# Nanobody design against Photobacterium VgrG

The target is the type VI secretion system tip protein VgrG from Photobacterium, possibly a single domain of it.

Target sequence: MASGLQFTFTVEGLDASTFAVTEFRGSDGLSLPFSFSIDLASRNPSLSPNDTVDRNCSLSVWREGELKQQWFGIVAGFSQGDTGYHHTLYQVQMIPPIGRLALRHNSRIFGGDSN

Starting nanobody, numbered sequentially like the target: QVQLVESGGGLVQPGGSLRLSCAASGSIFSVFNMGWYRQAPGKQRELVAHISRSGSTDYADSVKGRFTISRDNAKNTVYLQMNSLKPEDTAVYYCNETIRASFDGKPAYTAYGDSWGQGTQVTVSS

Computed backbone of the complex, before any changes:
């Protein structure tokens, strides 16, 4: 039975209990870098891109306490959604670590050679 | 913490209709995706209908066109309208928070943790 899977998402510098995964979408092809969009809930209503973007993160899949799959990457995007009664929704974009350089260069205007 | 109470089950003839309700108490109903599951005697529990936080729906092939899931976030309630009922729909029906994972465009659904209500019995007798 597929029921009983647990999903965890952690960000370096935040407690492991900060986020609950409510949904994720993405791809992990052999010839393509992975990219995930992860929907999260947290009891902390005040998380911001400064707390998360550019930090190392992991997405893990568990069944009956056994790790079944895990990805490591960086937070490339972070946004706040609706606030529930005791939780706030967030969305994260997670990419492989090598993608960090592309995001920084693509978001800036340079007057000369980069690097 | 979320507590889930299912209701609305009963005995019905084939071709009949029932409307199930799932009342959620606690603080996080509007932030999670929800699903209706069923378990017949001797069988594994299966997802029959899913509704996202924003209202998008998905159904098992066995119930498409006959069942409709809906939610009322103001009342913290999820509904399952079941039409054209068949004997094979006989089961205990449960609601639960449901994680939707999508990998390479193919969705998969699983219940959040192992916390279940008592369910509501649906019996379709020919």
């Amino acid at each position: 039975m597929a029921s009983g899977l647990q999903f965890t998402f952690t960000v370096e510098g935040l407690d492991a209990s900060t986020f609950a995964v409510t949904e994720f979408r993405g791809s992990d092809g052999l010839s393509l870098p992975f990219s995930f969009s992860i929907d999260l809930a947290s009891r902390n209503p005040s998380l911001s891109p400064n707390d998360t973007v550019d930090r190392n993160c992991s997405l893990s899949v568990w069944r009956e306490g056994e790790l079944k799959q895990q990805w490591f990457g960086i937070v490339a995007g972070f946004s706040q959604g609706d606030t529930g009664y005791h939780h706030t929704l967030y969305q994260v974009q997670m990419i492989p670590p090598i993608g960090r350089l592309a995001l920084r260069h693509n978001s800036r205007i340079f007057g000369g050679d980069s690097n | 913490q979320v507590q889930l109470v299912e209701s609305g089950g009963g005995l019905v003839q084939p071709g009949g209709s029932l409307r199930l309700s799932c009342a959620a108490s606690g603080s996080i109903f509007s932030v999670f995706n929800m699903g209706w599951y069923r378990q017949a005697p001797g069988k594994q529990r299966e997802l029959v209908a899913h509704i996202s936080r924003s209202g998008s729906t998905d159904y098992a092939d066995s119930v498409k066109g006959r069942f409709t899931i809906s939610r009322d976030n103001a009342k913290n309630t999820v509904y399952l309208q079941m039409n054209s009922l068949k004997p094979e729909d006989t089961a205990v029906y449960y609601c639960n928070e449901t994680i939707r994972a999508s990998f390479d465009g193919k969705p998969a659904y699983t219940a959040y943790g192992d916390s279940w209500g008592q369910g509501t019995q649906v019996t379709v007798s020919s």

All structures and binding outcomes here are computed predictions, with no affinity measurements behind them.

Mutant 1. Changing the binder's N to Y at position 33 (CDR1) and D to A at position 104 (CDR3) is predicted to impair binding. One change adds an aromatic ring and the other removes a negative charge. Neither the mutant nor the starting design docks reliably, so no contacts explain the result. The starting design remains the baseline.

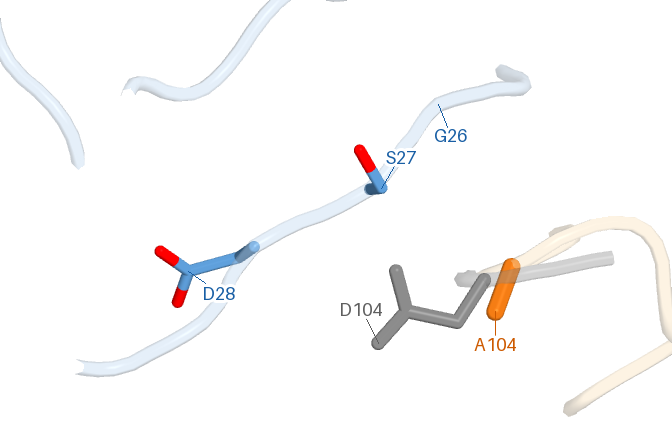
Binder D to A at position 104 is shown with target G26, S27 and D28, with the old side chain gray, the new one orange and target residues blue. Only one of the repeated predictions is pictured each time, with dashes for its possible hydrogen bonds; the description keeps to bonds found in a majority of the models.

Mutant 2. R to H at position 100 and A to L at position 111, both in CDR3, are also predicted to impair binding. The long cation gives way to a mostly neutral ring, and a methyl group to a larger hydrophobic branch. The binder's placement is still uncertain, and both changes are dropped.

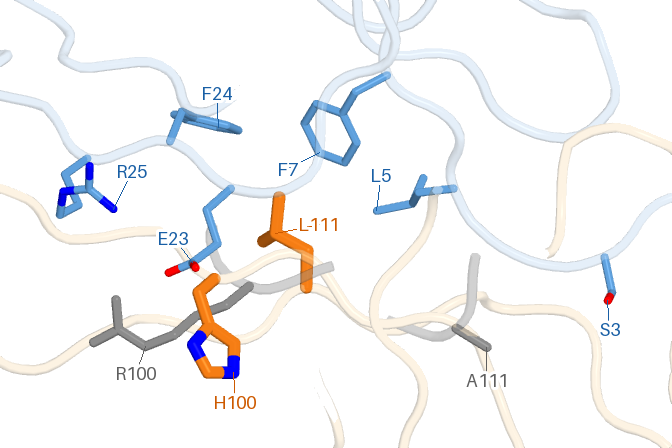
Binder R to H at position 100 and A to L at position 111 appear with target L5, F7, E23 and F24.

Mutant 3. With I to F at position 99 and F to T at position 103, predicted binding is weaker than the baseline's. In effect, an aromatic ring moves to an earlier point in CDR3. No dependable complex emerges to show which change matters, and neither is kept.

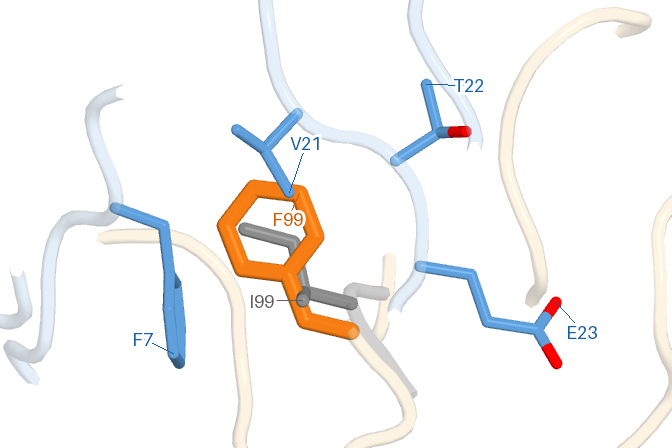
Binder I to F at position 99 is drawn with target F7, V21, T22 and E23.

Mutant 4. The same positions change differently, I to G at position 99 and F to H at position 103, and this too is predicted to impair binding. Glycine makes the loop more flexible, and histidine is more polar than phenylalanine. The binding mode remains unresolved, and the baseline stands.

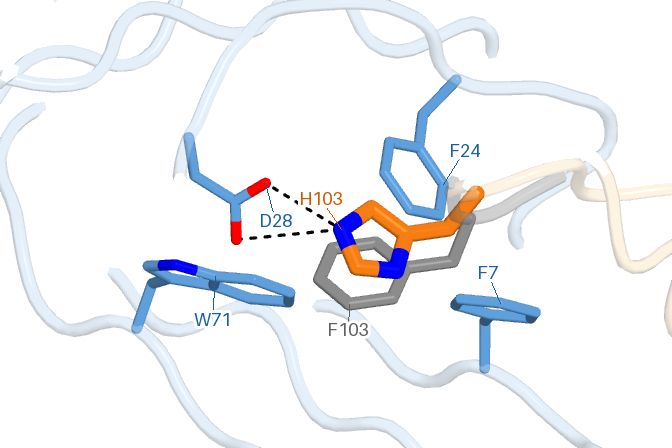
Binder F to H at position 103 is shown with target F7, F24, D28 and W71, with the old binder overlaid on the new pose.

Mutant 5. Predicted binding falls with R to S at position 53 (CDR2) and S to L at position 102 (CDR3). The pair removes a positive charge and replaces a small hydroxyl side chain with a bulky nonpolar one. Without a trustworthy structure the cause is unknown. Both are discarded.

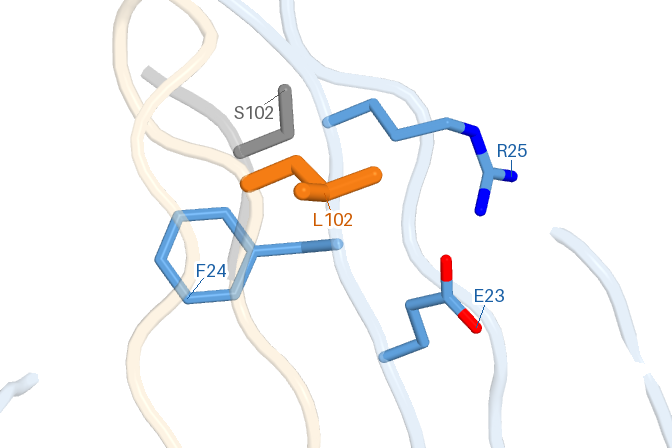
Binder S to L at position 102 appears with target E23, F24 and R25.

Mutant 6. I to P at position 99, together with T to I at position 110, is expected to impair binding. Proline constrains the CDR3 backbone and removes an amide hydrogen, while isoleucine keeps threonine's branching without its hydroxyl. Docking is again too uncertain to interpret, and the baseline is unchanged.

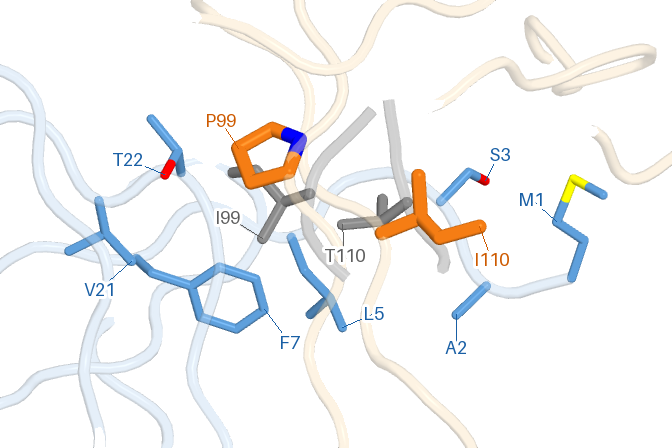
Binder I to P at position 99 and T to I at position 110 are drawn with target L5, F7, V21 and T22.

Mutant 7. F to Y at position 32 and R to G at position 100 are predicted to impair binding. CDR1 gains a hydroxyl, and CDR3 loses a whole charged side chain. There is no reliable interface to account for the decline, and neither change carries forward.

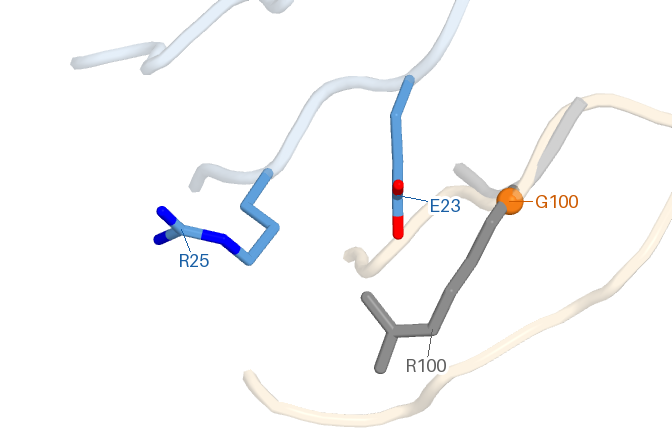
Binder R to G at position 100 is shown with target E23 and R25.

Mutant 8. A to Y at position 101 and D to N at position 104 are predicted to improve binding greatly. The complex now has a well-defined arrangement. Binder Y101 rests against target F7 and F24, an aromatic patch that alanine could hardly cover. Binder N104 pairs its backbone with target G26, lies against target S27 and hydrogen-bonds to the backbone of target D28. A neutral amide plausibly suits this acidic neighborhood better than aspartate, although removing the same charge in mutant 1 was not enough. The two changes cannot be credited separately, and together they form the new baseline.

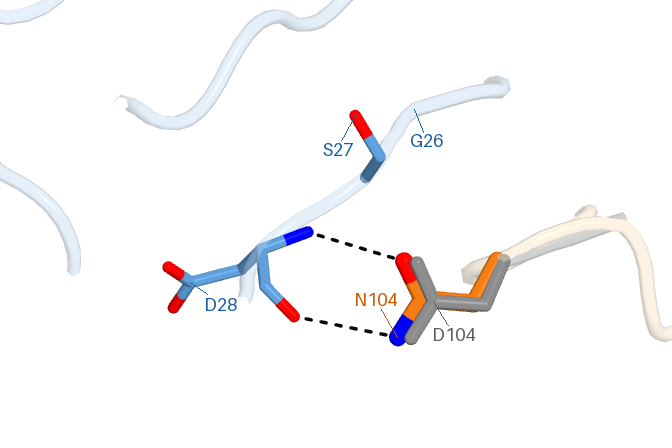
Binder D to N at position 104 appears with target G26, S27 and D28.

Mutant 9. R to P at position 100 and Y to E at position 101 are predicted to impair binding severely. The defined pose disappears. In the baseline, binder R100 lies along target E23, forms a salt bridge with it and pairs its backbone with target F24. Proline can supply neither the charge nor a backbone amide hydrogen. Glutamate, meanwhile, would put a charge where Y101 covers target F7 and F24. Either could explain the loss, and the baseline stays at mutant 8.

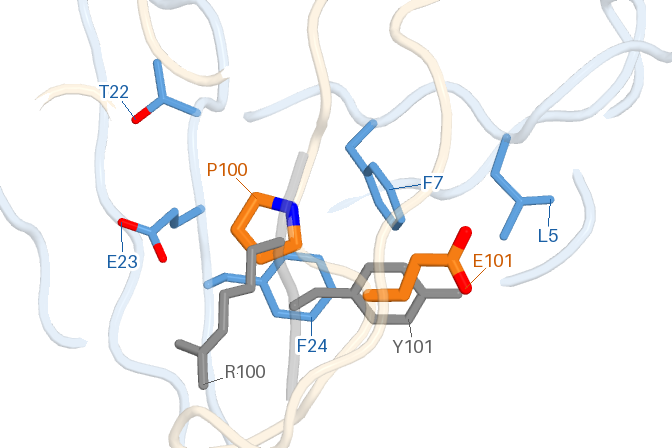
Binder R to P at position 100 and Y to E at position 101 are drawn with target F7, E23 and F24, with the mutant overlaid on the earlier pose.

Mutant 10. Changing R to Y at position 100 and Y to D at position 112 weakens predicted binding. Binder Y100 keeps the contact with target E23 and the backbone pairing with target F24, but has no salt bridge. Binder Y112 only grazes target A20 and V21, and D112 only grazes target L5. Binder F103 gains contact with target S27. The decline may reflect the more negative loop, but the changes are not tested apart. Both are dropped.

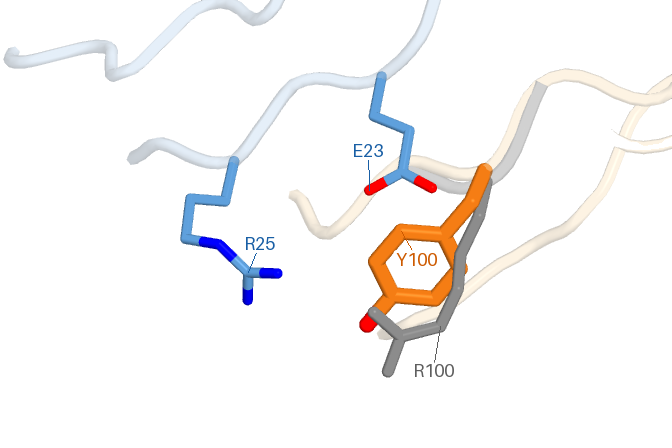
Binder R to Y at position 100 is shown with target E23 and R25.

Mutant 11. A large drop in predicted binding follows F to A at position 32 and T to A at position 98. Binder F32 sits against target T22 and binder T98 brushes it, whereas neither alanine holds a lasting contact. Elsewhere, binder S27 meets target H86, binder V31 meets target H87, and binder A111 pairs its backbone with target L5. These gains apparently cannot make up for uncovering T22 or for any lost support of the loops. The baseline is retained.

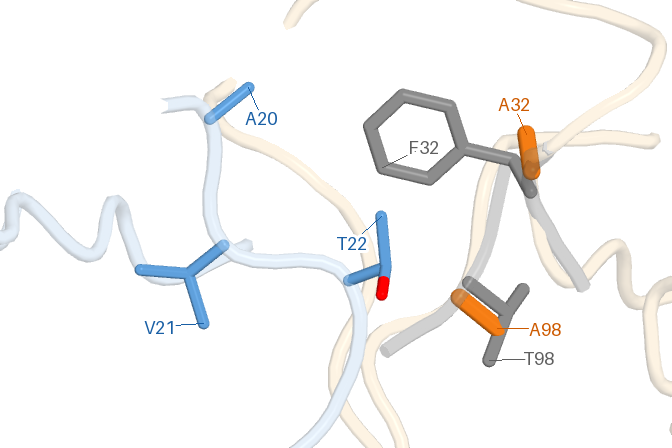
Binder F to A at position 32 and T to A at position 98 appear with target A20, V21 and T22.

Mutant 12. F to W at position 103 and Y to R at position 112 are predicted to improve binding. Binder F103 contacts target F36 and W71. The larger W103 leaves W71 but spreads across target G26, S27, D28, F34 and F36. Binder R112 only skims target L5, A20 and V21. In addition, binder N104 gains a hydrogen bond to target D28, and binder A111 and G113 pair their backbones with target L5. The broad indole is a likely contributor, though its effect is not isolated. This mutant becomes the baseline.

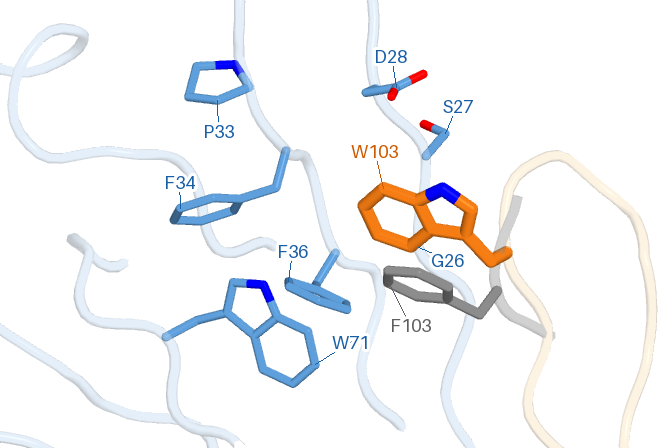
Binder F to W at position 103 is drawn with target G26, S27, D28, F34, F36 and W71.

Mutant 13. S to I at position 30 and S to N at position 102 are predicted to impair binding sharply. Binder position 30 has no persistent target contact before or after. Binder N102 keeps serine's backbone hydrogen bonds to target F24 and G26 and adds contact with target R25. These contacts do not explain so large a loss, and both serines stay.

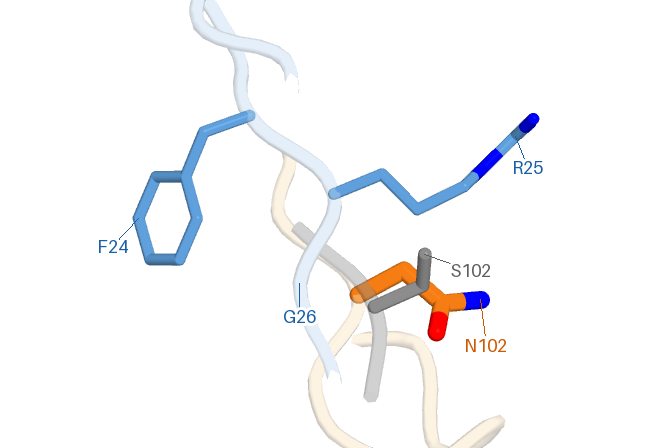
Binder S to N at position 102 is shown with target F24, R25 and G26.

Mutant 14. With N to M at position 33 and R to K at position 100, predicted binding improves. Binder N33 hydrogen-bonds to target E23, while M33 has no stable contact with the target. Binder K100 still lies along E23 and pairs its backbone with target F24, but the salt bridge is gone. The contacts do not account for the gain. They do suggest that the salt bridge is dispensable, so its loss alone may not explain mutant 10. Both changes enter the baseline.

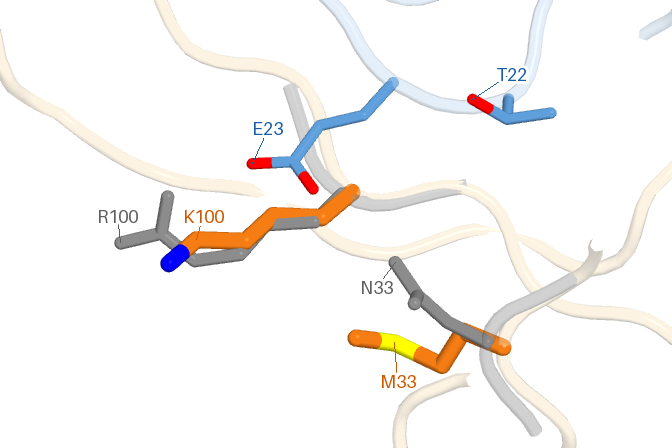
Binder N to M at position 33 and R to K at position 100 appear with target T22 and E23.

Mutant 15. V to L at position 31 and W to S at position 103 are predicted to impair binding heavily. Binder V31 fits among target T22, A41, H87 and L89, but L31 keeps only H87 and L89. Binder S103 touches target F36 and pairs its backbone with target D28, yet gives up most of the surface that tryptophan covers. Neighboring binder N104 also loses its contact with target S27 and its hydrogen bonds to D28, suggesting that W103 helps hold this part of the loop in place. Neither change is kept.

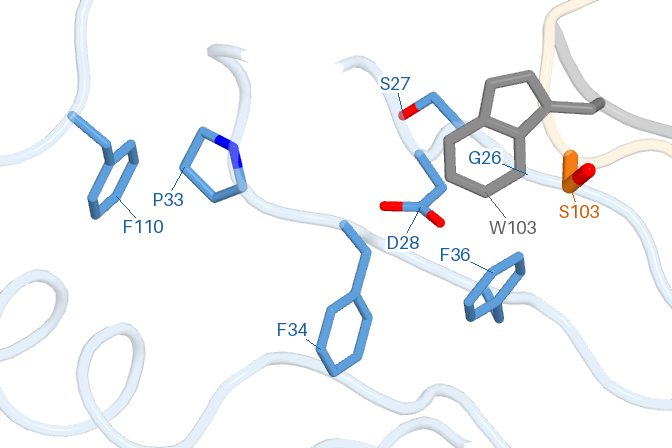
Binder W to S at position 103 is drawn with target G26, S27, D28, F34 and F36.

The best design overall is mutant 14, which has a confidently modelled interface and is predicted to bind far better than the start. It carries M33, K100, Y101, W103, N104 and R112.

Final sequence: QVQLVESGGGLVQPGGSLRLSCAASGSIFSVFMMGWYRQAPGKQRELVAHISRSGSTDYADSVKGRFTISRDNAKNTVYLQMNSLKPEDTAVYYCNETIKYSWNGKPAYTARGDSWGQGTQVTVSS

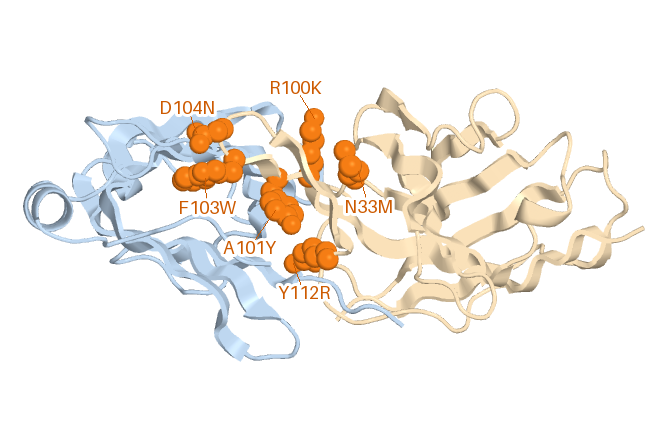
The whole final complex has the target in pale blue, the binder in pale orange and the side chains that differ from the start as orange spheres.

The predictions favor a CDR3 that runs along the edge of a target strand. Binder K100, S102 and N104 pair their backbones with target F24 and G26, while binder A111 and G113 do so with target L5, and G113 also with target G4. Hydrophobic cover accompanies this pairing: binder Y101 on target F7 and F24, supported by binder I99 and T110 at F7, and the broad W103 on target F34 and F36. The favored polar choices are a small serine at binder position 102, a neutral amide at 104 beside target D28, and a long basic side chain at 100 beside target E23, with no salt bridge required.

Outside CDR3, the predictions favor a compact V31 and an aromatic F32 around target T22. Binder I28 against target R43, binder R53 against target L89 and a hydrogen bond from framework W116 to the backbone of target A2 complete the interface.

In the binder, the predictions argue against proline at 99 or 100, acidic residues at 101, 104 or 112, larger side chains at 31 or 102, and smaller ones at 32 or 103. Every change was made as part of a pair, so each single-position preference is an inference.